# Substitutions in a minibinder against a Chloroflexota NIPSNAP family protein

The target was a NIPSNAP family protein from Chloroflexota.

Target sequence: MGGCGAARVTVRLDSAPPVWLYAPHRRQTKPDILGARPVIYDMRTYDIAVGQVPKYLEAVDKVGLKVREDHGIKLAGWYYTDIGTLNRVVHIWAYEDYAHYEKARAAFRSDPRWVNEYQPMTRGLILKQSTQMMNAAPFSPQP

Starting binder: DKKKDSDEDDEDDEEEFEKLLIMINAMLKAMEKQVKVVKSKKDKKELKKKLKRLKKKGKKPKNDKDVEEAFELYQEVDFG

Computed backbone of the complex, before any changes:
């Protein structure tokens, strides 16, 4: 009942994996243990105002990227649409674990450069945003 | 038997709630600090309104609907 909470879907598998394979997923939720491995990813998907992706990229390039990097947040990938749903960006950021996520995000989002430079540059550009906290598959490249 | 399945399901739900609360608390901490550094009076006022709304949702969710509402609000204030 509650486990099916429609909004959350675990990765499909063709066959039930051994318990020990499943157990690492559960251990990833323990802050102290998960801080070692594996890394977690914040995948952000934004719908940008029509024609404004270049302006948004400028804000990221000039201010946003460095602020995140200065606070220990590693870029895993940054993409925008060529074909499909236009004016959409997808960018993914790596954190050591949820404890690091909590500390780093509180720090970078309150950085005066973020608050007083970046946010004004991006005001009105992001129309919709979604976030997905992701685990990396074993074969995924490291950032 | 039955107890094992129930324990596993409860543990998964608790882990999801814990992660959501961590995400919300991170945003709350950030917004509280943002209030101190934001220069624009207008932006500060809007930030305080968003902060108040998010604090109401920072409590432990009671059901799936509470979880959905909290996550939606988190995404609404997490622009950047």
């Amino acid at each position: 009942m509650g486990g099916c909470g429609a909004a959350r879907v675990t990765v499909r598998l063709d066959s039930a994996p051994p318990v020990w394979l499943y157990a690492p997923h559960r251990r990833q939720t323990k802050p102290d243990i998960l801080g070692a491995r594996p890394v977690i990813y914040d995948m952000r998907t934004y719908d940008i105002a029509v024609g404004q992706v270049p302006k948004y990229l400028e804000a990221v390039d000039k201010v946003g990227l460095k602020v995140r990097e200065d606070h220990g947040i590693k870029l895993a990938g940054w993409y925008y649409t060529d074909i499909g749903t236009l004016n959409r960006v997808v960018h993914i950021w790596a954190y050591e674990d949820y404890a690091h996520y909590e500390k780093a995000r509180a720090a970078f989002r309150s950085d005066p450069r973020w608050v007083n430079e970046y946010q004004p540059m991006t005001r009105g550009l992001i129309l919709k945003q979604s976030t997905q906290m992701m685990n990396a598959a074993p074969f995924s490249p490291q950032p | 038997d039955k107890k094992k399945d129930s324990d596993e399901d409860d543990e998964d739900d608790e882990e999801e709630f814990e992660k959501l609360l961590i995400m919300i608390n991170a945003m709350l901490k950030a917004m509280e600090k943002q209030v101190k550094v934001v220069k624009s009076k207008k932006d500060k006022k809007e930030l305080k309104k968003k902060l108040k709304r998010l604090k109401k949702k920072g409590k432990k969710p009671k059901n799936d609907k509470d979880v959905e509402e909290a996550f939606e609000l988190y995404q609404e204030v997490d622009f950047g």

All structures and changes in binding were computational predictions, and none was confirmed by measurement.

## Helix 1 and the adjoining loop

Round 1 tested K4L+M23I+V37I. Binder Met23 lay against target Tyr101 and Met133, Val37 met target Val115 and Asn116, and Lys4 had no lasting partner. The variant was predicted to bind much more weakly than the start, which remained the current lead. No reliable pose emerged, although branched isoleucine may lack methionine's reach.

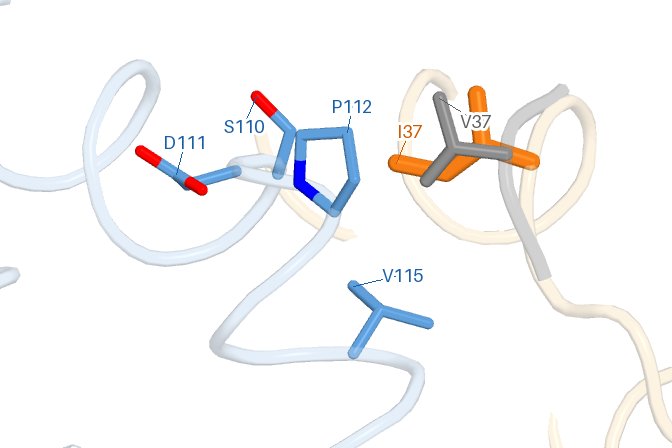
V37I near target Pro112 and Val115, with the old side chain gray, the new one orange and target residues blue. These views use one predicted model apiece and draw its polar contacts as dashes; some don't hold up in repeat predictions, and the text doesn't count them.

In round 2, E11Y+A26E replaced a noncontacting binder glutamate and an alanine resting on target Glu102. Predicted binding was worse. Binder Glu26 brought a negative charge beside that glutamate, suggesting repulsion, while Tyr11 found no partner. The binder shifted, and its Ile22 left target Tyr98.

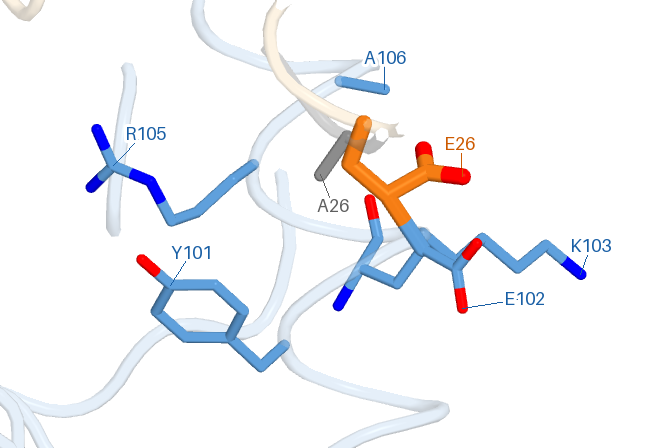
A26E beside target Glu102, Arg105 and Ala106.

Round 3 combined E15D+V38N. Binder Glu15 had no steady contact, and Val38 touched target Val115. The pair was predicted to destabilize the complex greatly. The pose was unresolved, but polar asparagine may be a poor neighbor for valine.

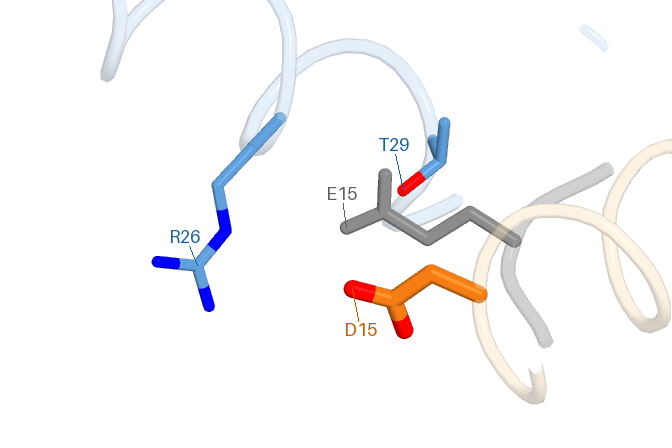
E15D overlaid on the earlier pose, near target Arg26 and Thr29.

## The C-terminal end and its arginine partners

Round 4 introduced E15H+K19R+D78G. Besides the free Glu15, this changed binder Lys19, on target Tyr98, and Asp78, which formed salt bridges with target Arg44, Arg105 and Arg109. The variant was predicted to bind far worse. In a shifted pose, binder Arg19 met target Tyr22 and Tyr98, but Gly78 only grazed the site. Losing the carboxylate among the arginines was the likeliest cause.

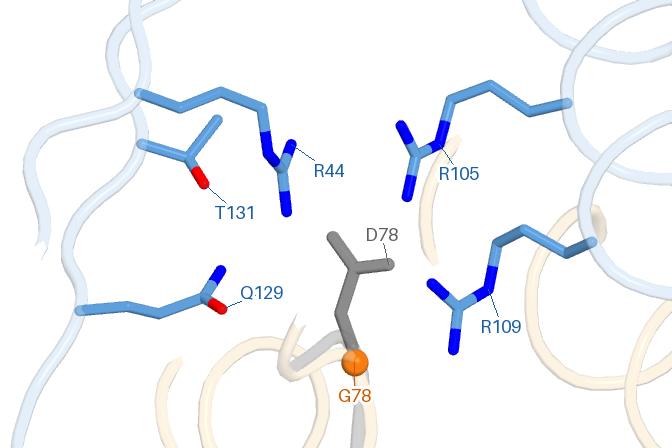
D78G among target Arg44, Arg105 and Arg109.

Round 5 examined V37I+V38T+G80E. Both binder valines contacted target Val115, and the Gly80 backbone hydrogen-bonded to target Tyr56 and Tyr118. Weaker binding was predicted. Binder Ile37 added target Pro112, and Glu80 bonded to both tyrosines, but Thr38 nearly lost contact. That loss, or the cost of burying a charge among aromatic rings, may have outweighed the gains.

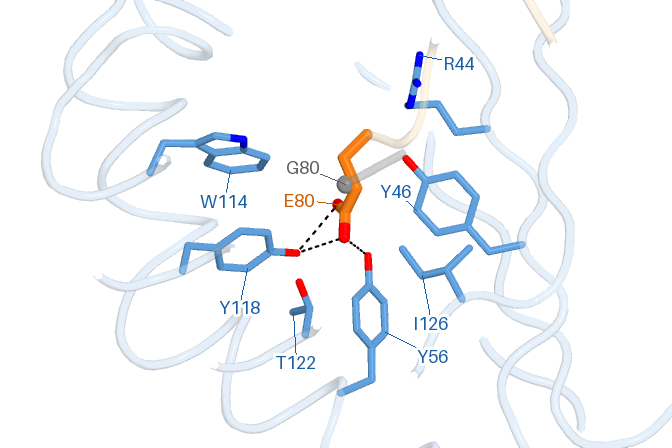
G80E among target Tyr46, Tyr56, Trp114 and Tyr118.

## Contacts along helices 1 and 3

Round 6 made E15A+K19N+K33N, changing the binder's unengaged Glu15 and its lysines on target Tyr98 and Ser110. The result was predicted to bind much more weakly. No dependable pose was obtained; asparagine may be too short to replace either lysine.

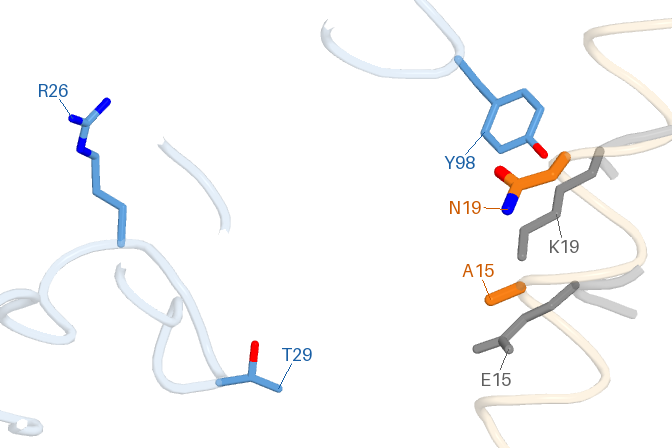
K19N and E15A near target Arg26, Thr29 and Tyr98.

E15Y+Q34H+Q75D followed in round 7. Binder Gln34 and Gln75 hydrogen-bonded to the backbone of target Arg109 and Thr131, respectively, while Glu15 was free. Predicted binding fell sharply, and the binder could not be placed with confidence. Histidine and aspartate may not reproduce glutamine's flexible reach to those backbones.

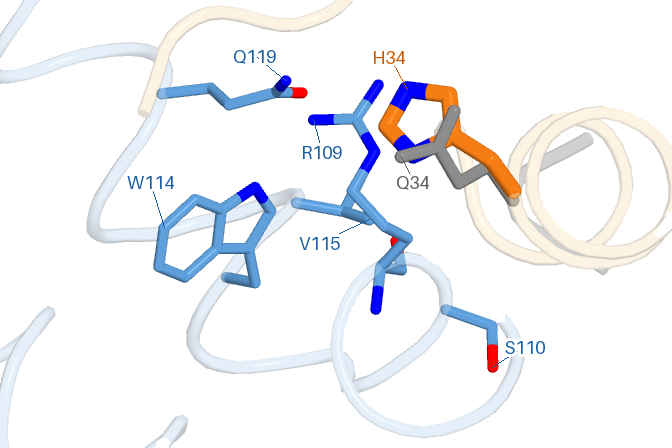
Q34H near target Arg109, Ser110 and Val115.

In round 8, M27L+F71P replaced binder residues lying on target Arg109 and Thr131, respectively. A strong destabilization was predicted, with no credible pose. Proline lacks a backbone amide hydrogen and might have disrupted helix 3, though its effect was not isolated.

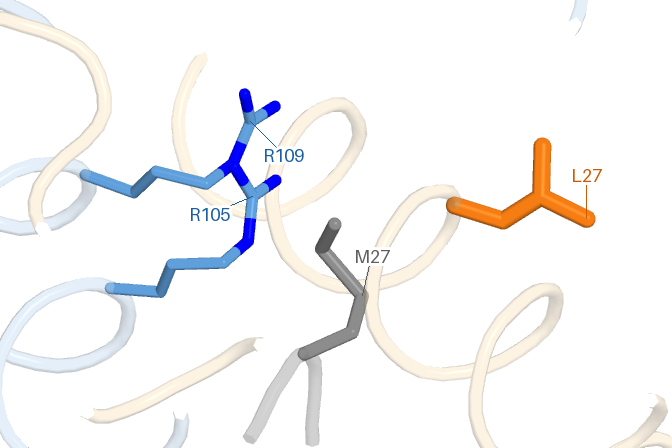
M27L overlaid on the earlier pose, near target Arg105 and Arg109.

Round 9 tried E11Y+A30D+Q34Y. Binder Ala30 sat against target Ala106, Gln34 touched target Arg109, Ser110 and Val115, and Glu11 had no partner. This variant was predicted to bind far worse. Its placement was uncertain, but a charge and a bulky ring may have fitted poorly against the target helix.

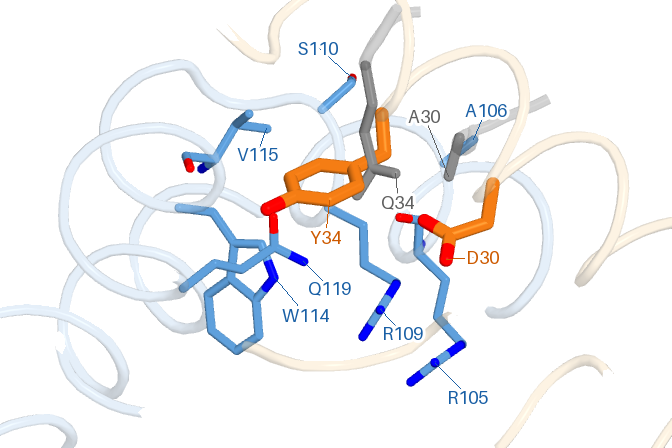
Q34Y and A30D overlaid on the earlier pose, near target Ala106, Arg109 and Val115.

Round 10 applied A30K+V37A+Q75I to binder residues facing target Ala106, Val115 and Thr131, respectively. Much weaker binding was predicted, again without a trustworthy pose. Lysine may have crowded position 30, while alanine offers less nonpolar surface and isoleucine cannot make glutamine's side-chain hydrogen bond.

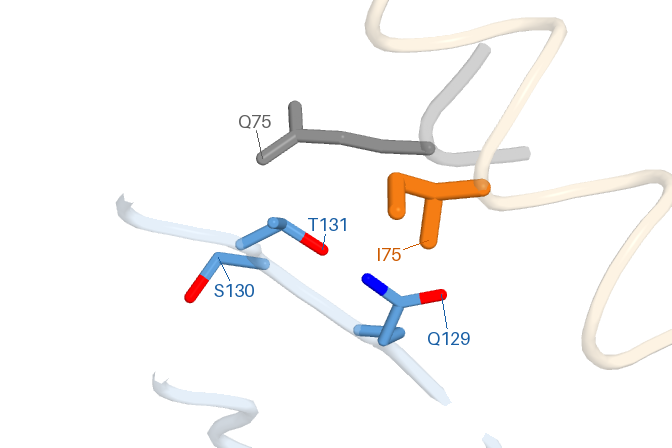
Q75I overlaid on the earlier pose, near target Gln129, Ser130 and Thr131.

In round 11, E16Q+M27F changed binder Glu16, which grazed target Arg8, and Met27, on target Arg109. The pair was predicted to bind worse. Binder Phe27 kept the arginine contact, Gln16 had none, and a shift brought Leu21 onto target Trp20 and Val37 onto target Pro112. These contacts did not explain the decline.

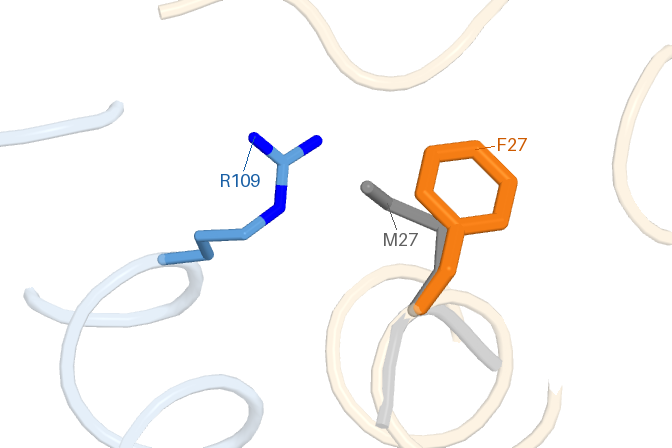
M27F beside target Arg109, with the old binder overlaid on the new pose.

Round 12 paired I22V+F71Y. Binder Ile22 touched target Tyr98 and Glu102, and Phe71 rested on target Thr131. The substitutions were predicted to destabilize the complex. Binder Tyr71 hydrogen-bonded to the target Thr131 backbone, but Val22 retained only target Tyr98, and Gln75 left target Ser130. The shifted pose may have mattered more than side-chain size.

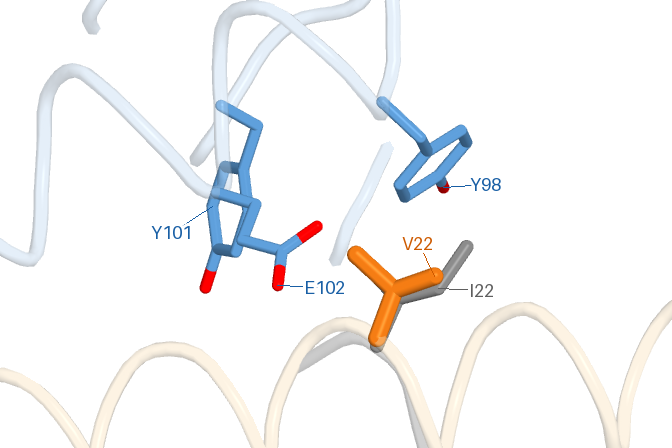
I22V near target Tyr98, Tyr101 and Glu102.

## The loops and helical faces

Round 13 tested K39H+D78W+F79Q. Binder Lys39 contacted target Asn116, Asp78 engaged the target arginines, and Phe79 lay on target Ile126, Lys128 and Gln129. The variant was predicted to bind far more weakly and had no well-defined pose. As in round 4, removing the acid probably contributed, here alongside the loss of the Phe79 ring.

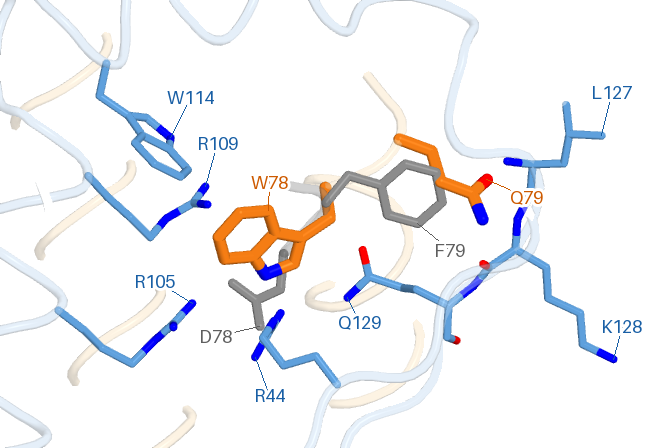
D78W and F79Q near target Arg44, Arg105, Arg109 and Gln129.

In round 14, E11Y+K19E altered the binder's noncontacting Glu11 and its lysine on target Tyr98. Predicted binding was much worse, and no pose could be trusted. Charge reversal may have hurt, but Tyr11 had also appeared only in poorer variants, so the cause remained open.

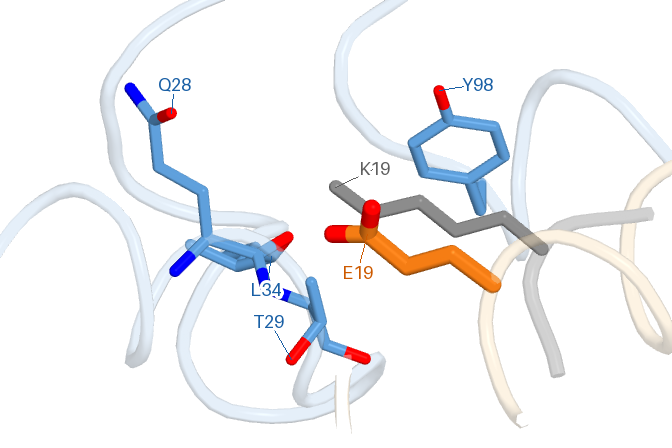
K19E overlaid on the earlier pose, near target Thr29 and Tyr98.

Round 15 combined D5T+V37I+Y74F. Binder Asp5 was unengaged, Val37 met target Val115 and Asn116, and Tyr74 hydrogen-bonded to target Tyr101. The variant was predicted to bind more tightly and became the current lead. Binder Ile37 added target Pro112, Phe74 only brushed target Tyr101, and Thr5 remained free. As the pose shifted, binder Ala30 reached target Arg109, and Asp78 gained backbone hydrogen bonds to target Arg109 and Gln129. This reseating may have helped; V37I had also occurred in rounds 1 and 5 and could not be credited alone.

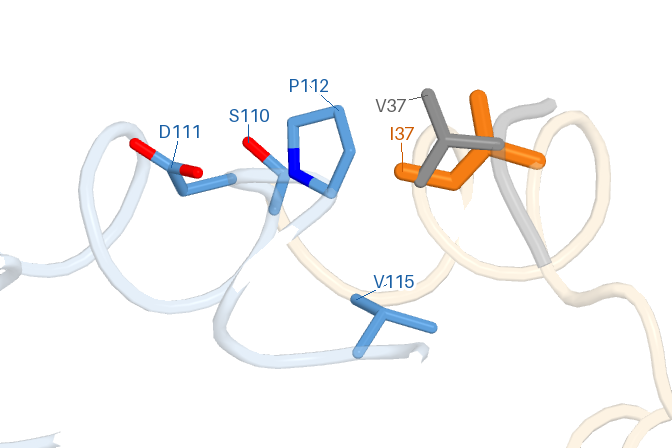
V37I near target Pro112 and Val115.

Round 16 added I22P+A30S to that lead, in which binder Ile22 touched target Tyr98 and Glu102, and Ala30 touched target Ala106 and Arg109. The pair was predicted to stabilize the complex, giving a new current lead. Binder Ser30 hydrogen-bonded to the target Ala106 backbone, while Pro22 scarcely met the target. Binder Met23 moved from target Met133 toward Glu102, and Met27 from target Arg109 to Arg105 and Ala106. Serine probably suited a gap too tight for aspartate or lysine, and proline may have bent helix 1, but their effects were not separated.

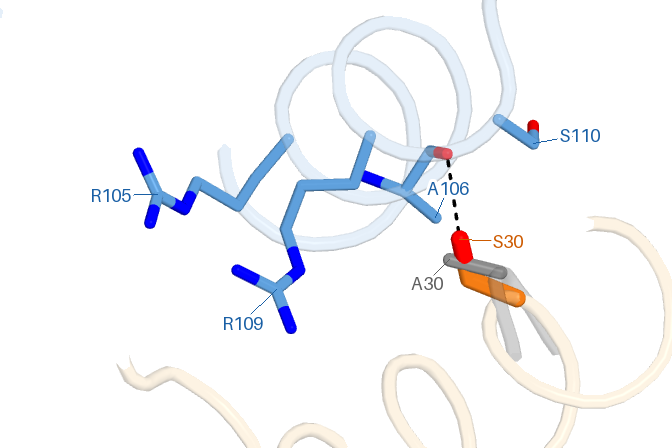
A30S beside target Ala106 and Arg109.

Round 17 made S6G+D12M+F79A. Binder Ser6 and Asp12 had no steady contacts, whereas Phe79 lay on target Ile126 and Gln129, with a backbone hydrogen bond to target Arg109. Far weaker binding was predicted than for the current lead. Binder Ala79 kept both packing partners but lost that bond, and Met27 left target Arg105 and Ala106. With the other new residues still unengaged, loss of the ring's nonpolar surface was the likely reason.

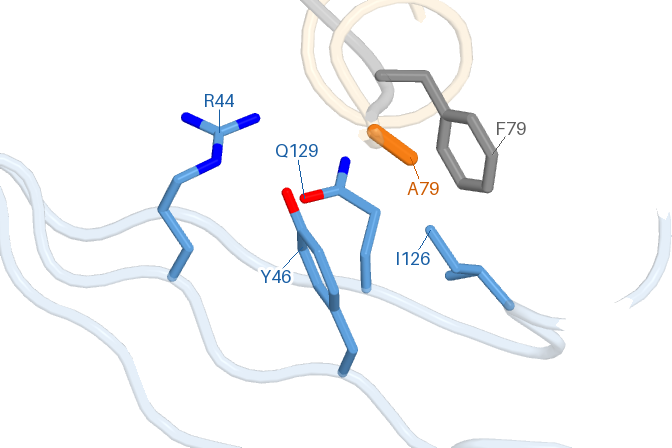
F79A near target Ile126 and Gln129.

In round 18, M27F+V38N+F79A replaced binder Met27, on target Arg105 and Ala106, Val38, on target Val115, and Phe79, on target Ile126 and Gln129. The variant was predicted to bind much worse. The pose shifted: binder Phe27 moved to target Arg109, Ala79 lost target Ile126, and Ser30 lost its hydrogen bond, although Asn38 stayed on target Val115. All three substitutions had appeared in earlier declines, so each may have contributed.

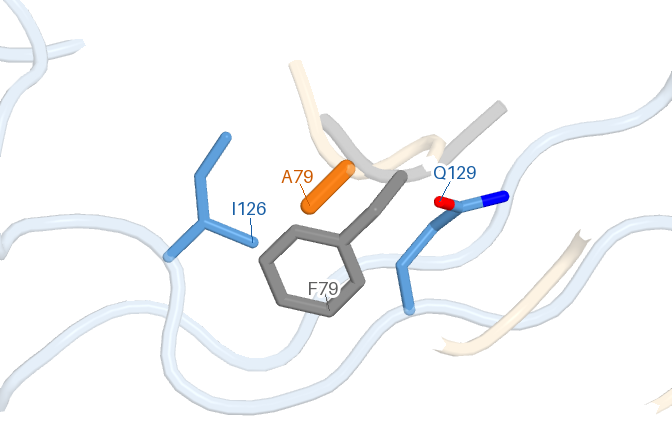
F79A near target Ile126 and Gln129, with the old binder overlaid on the new pose.

## The interface as a whole

The best design came from round 16 and carried D5T+I22P+A30S+V37I+Y74F. It was predicted to bind much more tightly than the start, with a confidently modelled interface.

Final binder: DKKKTSDEDDEDDEEEFEKLLPMINAMLKSMEKQVKIVKSKKDKKELKKKLKRLKKKGKKPKNDKDVEEAFELFQEVDFG

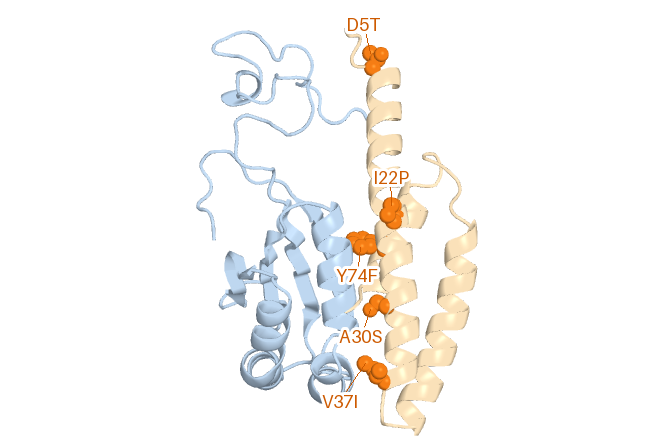
The whole final complex, with the target pale blue, the binder pale orange and side chains that differ from the start as orange spheres.

Because substitutions always came in groups, the preferences at single positions were inferences. At the binder's C-terminal end, the predictions favored an acid at 78, facing target Arg44, Arg105 and Arg109, a large nonpolar ring at 79 against target Ile126, and glycine at 80. Nearby, they favored binder Phe74 against target Tyr101 and Met133, and Gln75 bonding to the target Thr131 backbone.

Along binder helix 1, they favored lysine at 19, flexible methionines at 23 and 27, and small residues at 26 and 30, with Ser30 bonding to target Ala106. Binder Gln34 supplied a hydrogen bond to the target Arg109 backbone, and nonpolar Ile37 and Val38 covered the target's Pro112 and Val115 patch. The predictions disfavored an acid beside target Glu102, charged or bulky residues at binder position 30, polar residues at 38, and removal of the binder's Asp78 charge or Phe79 ring.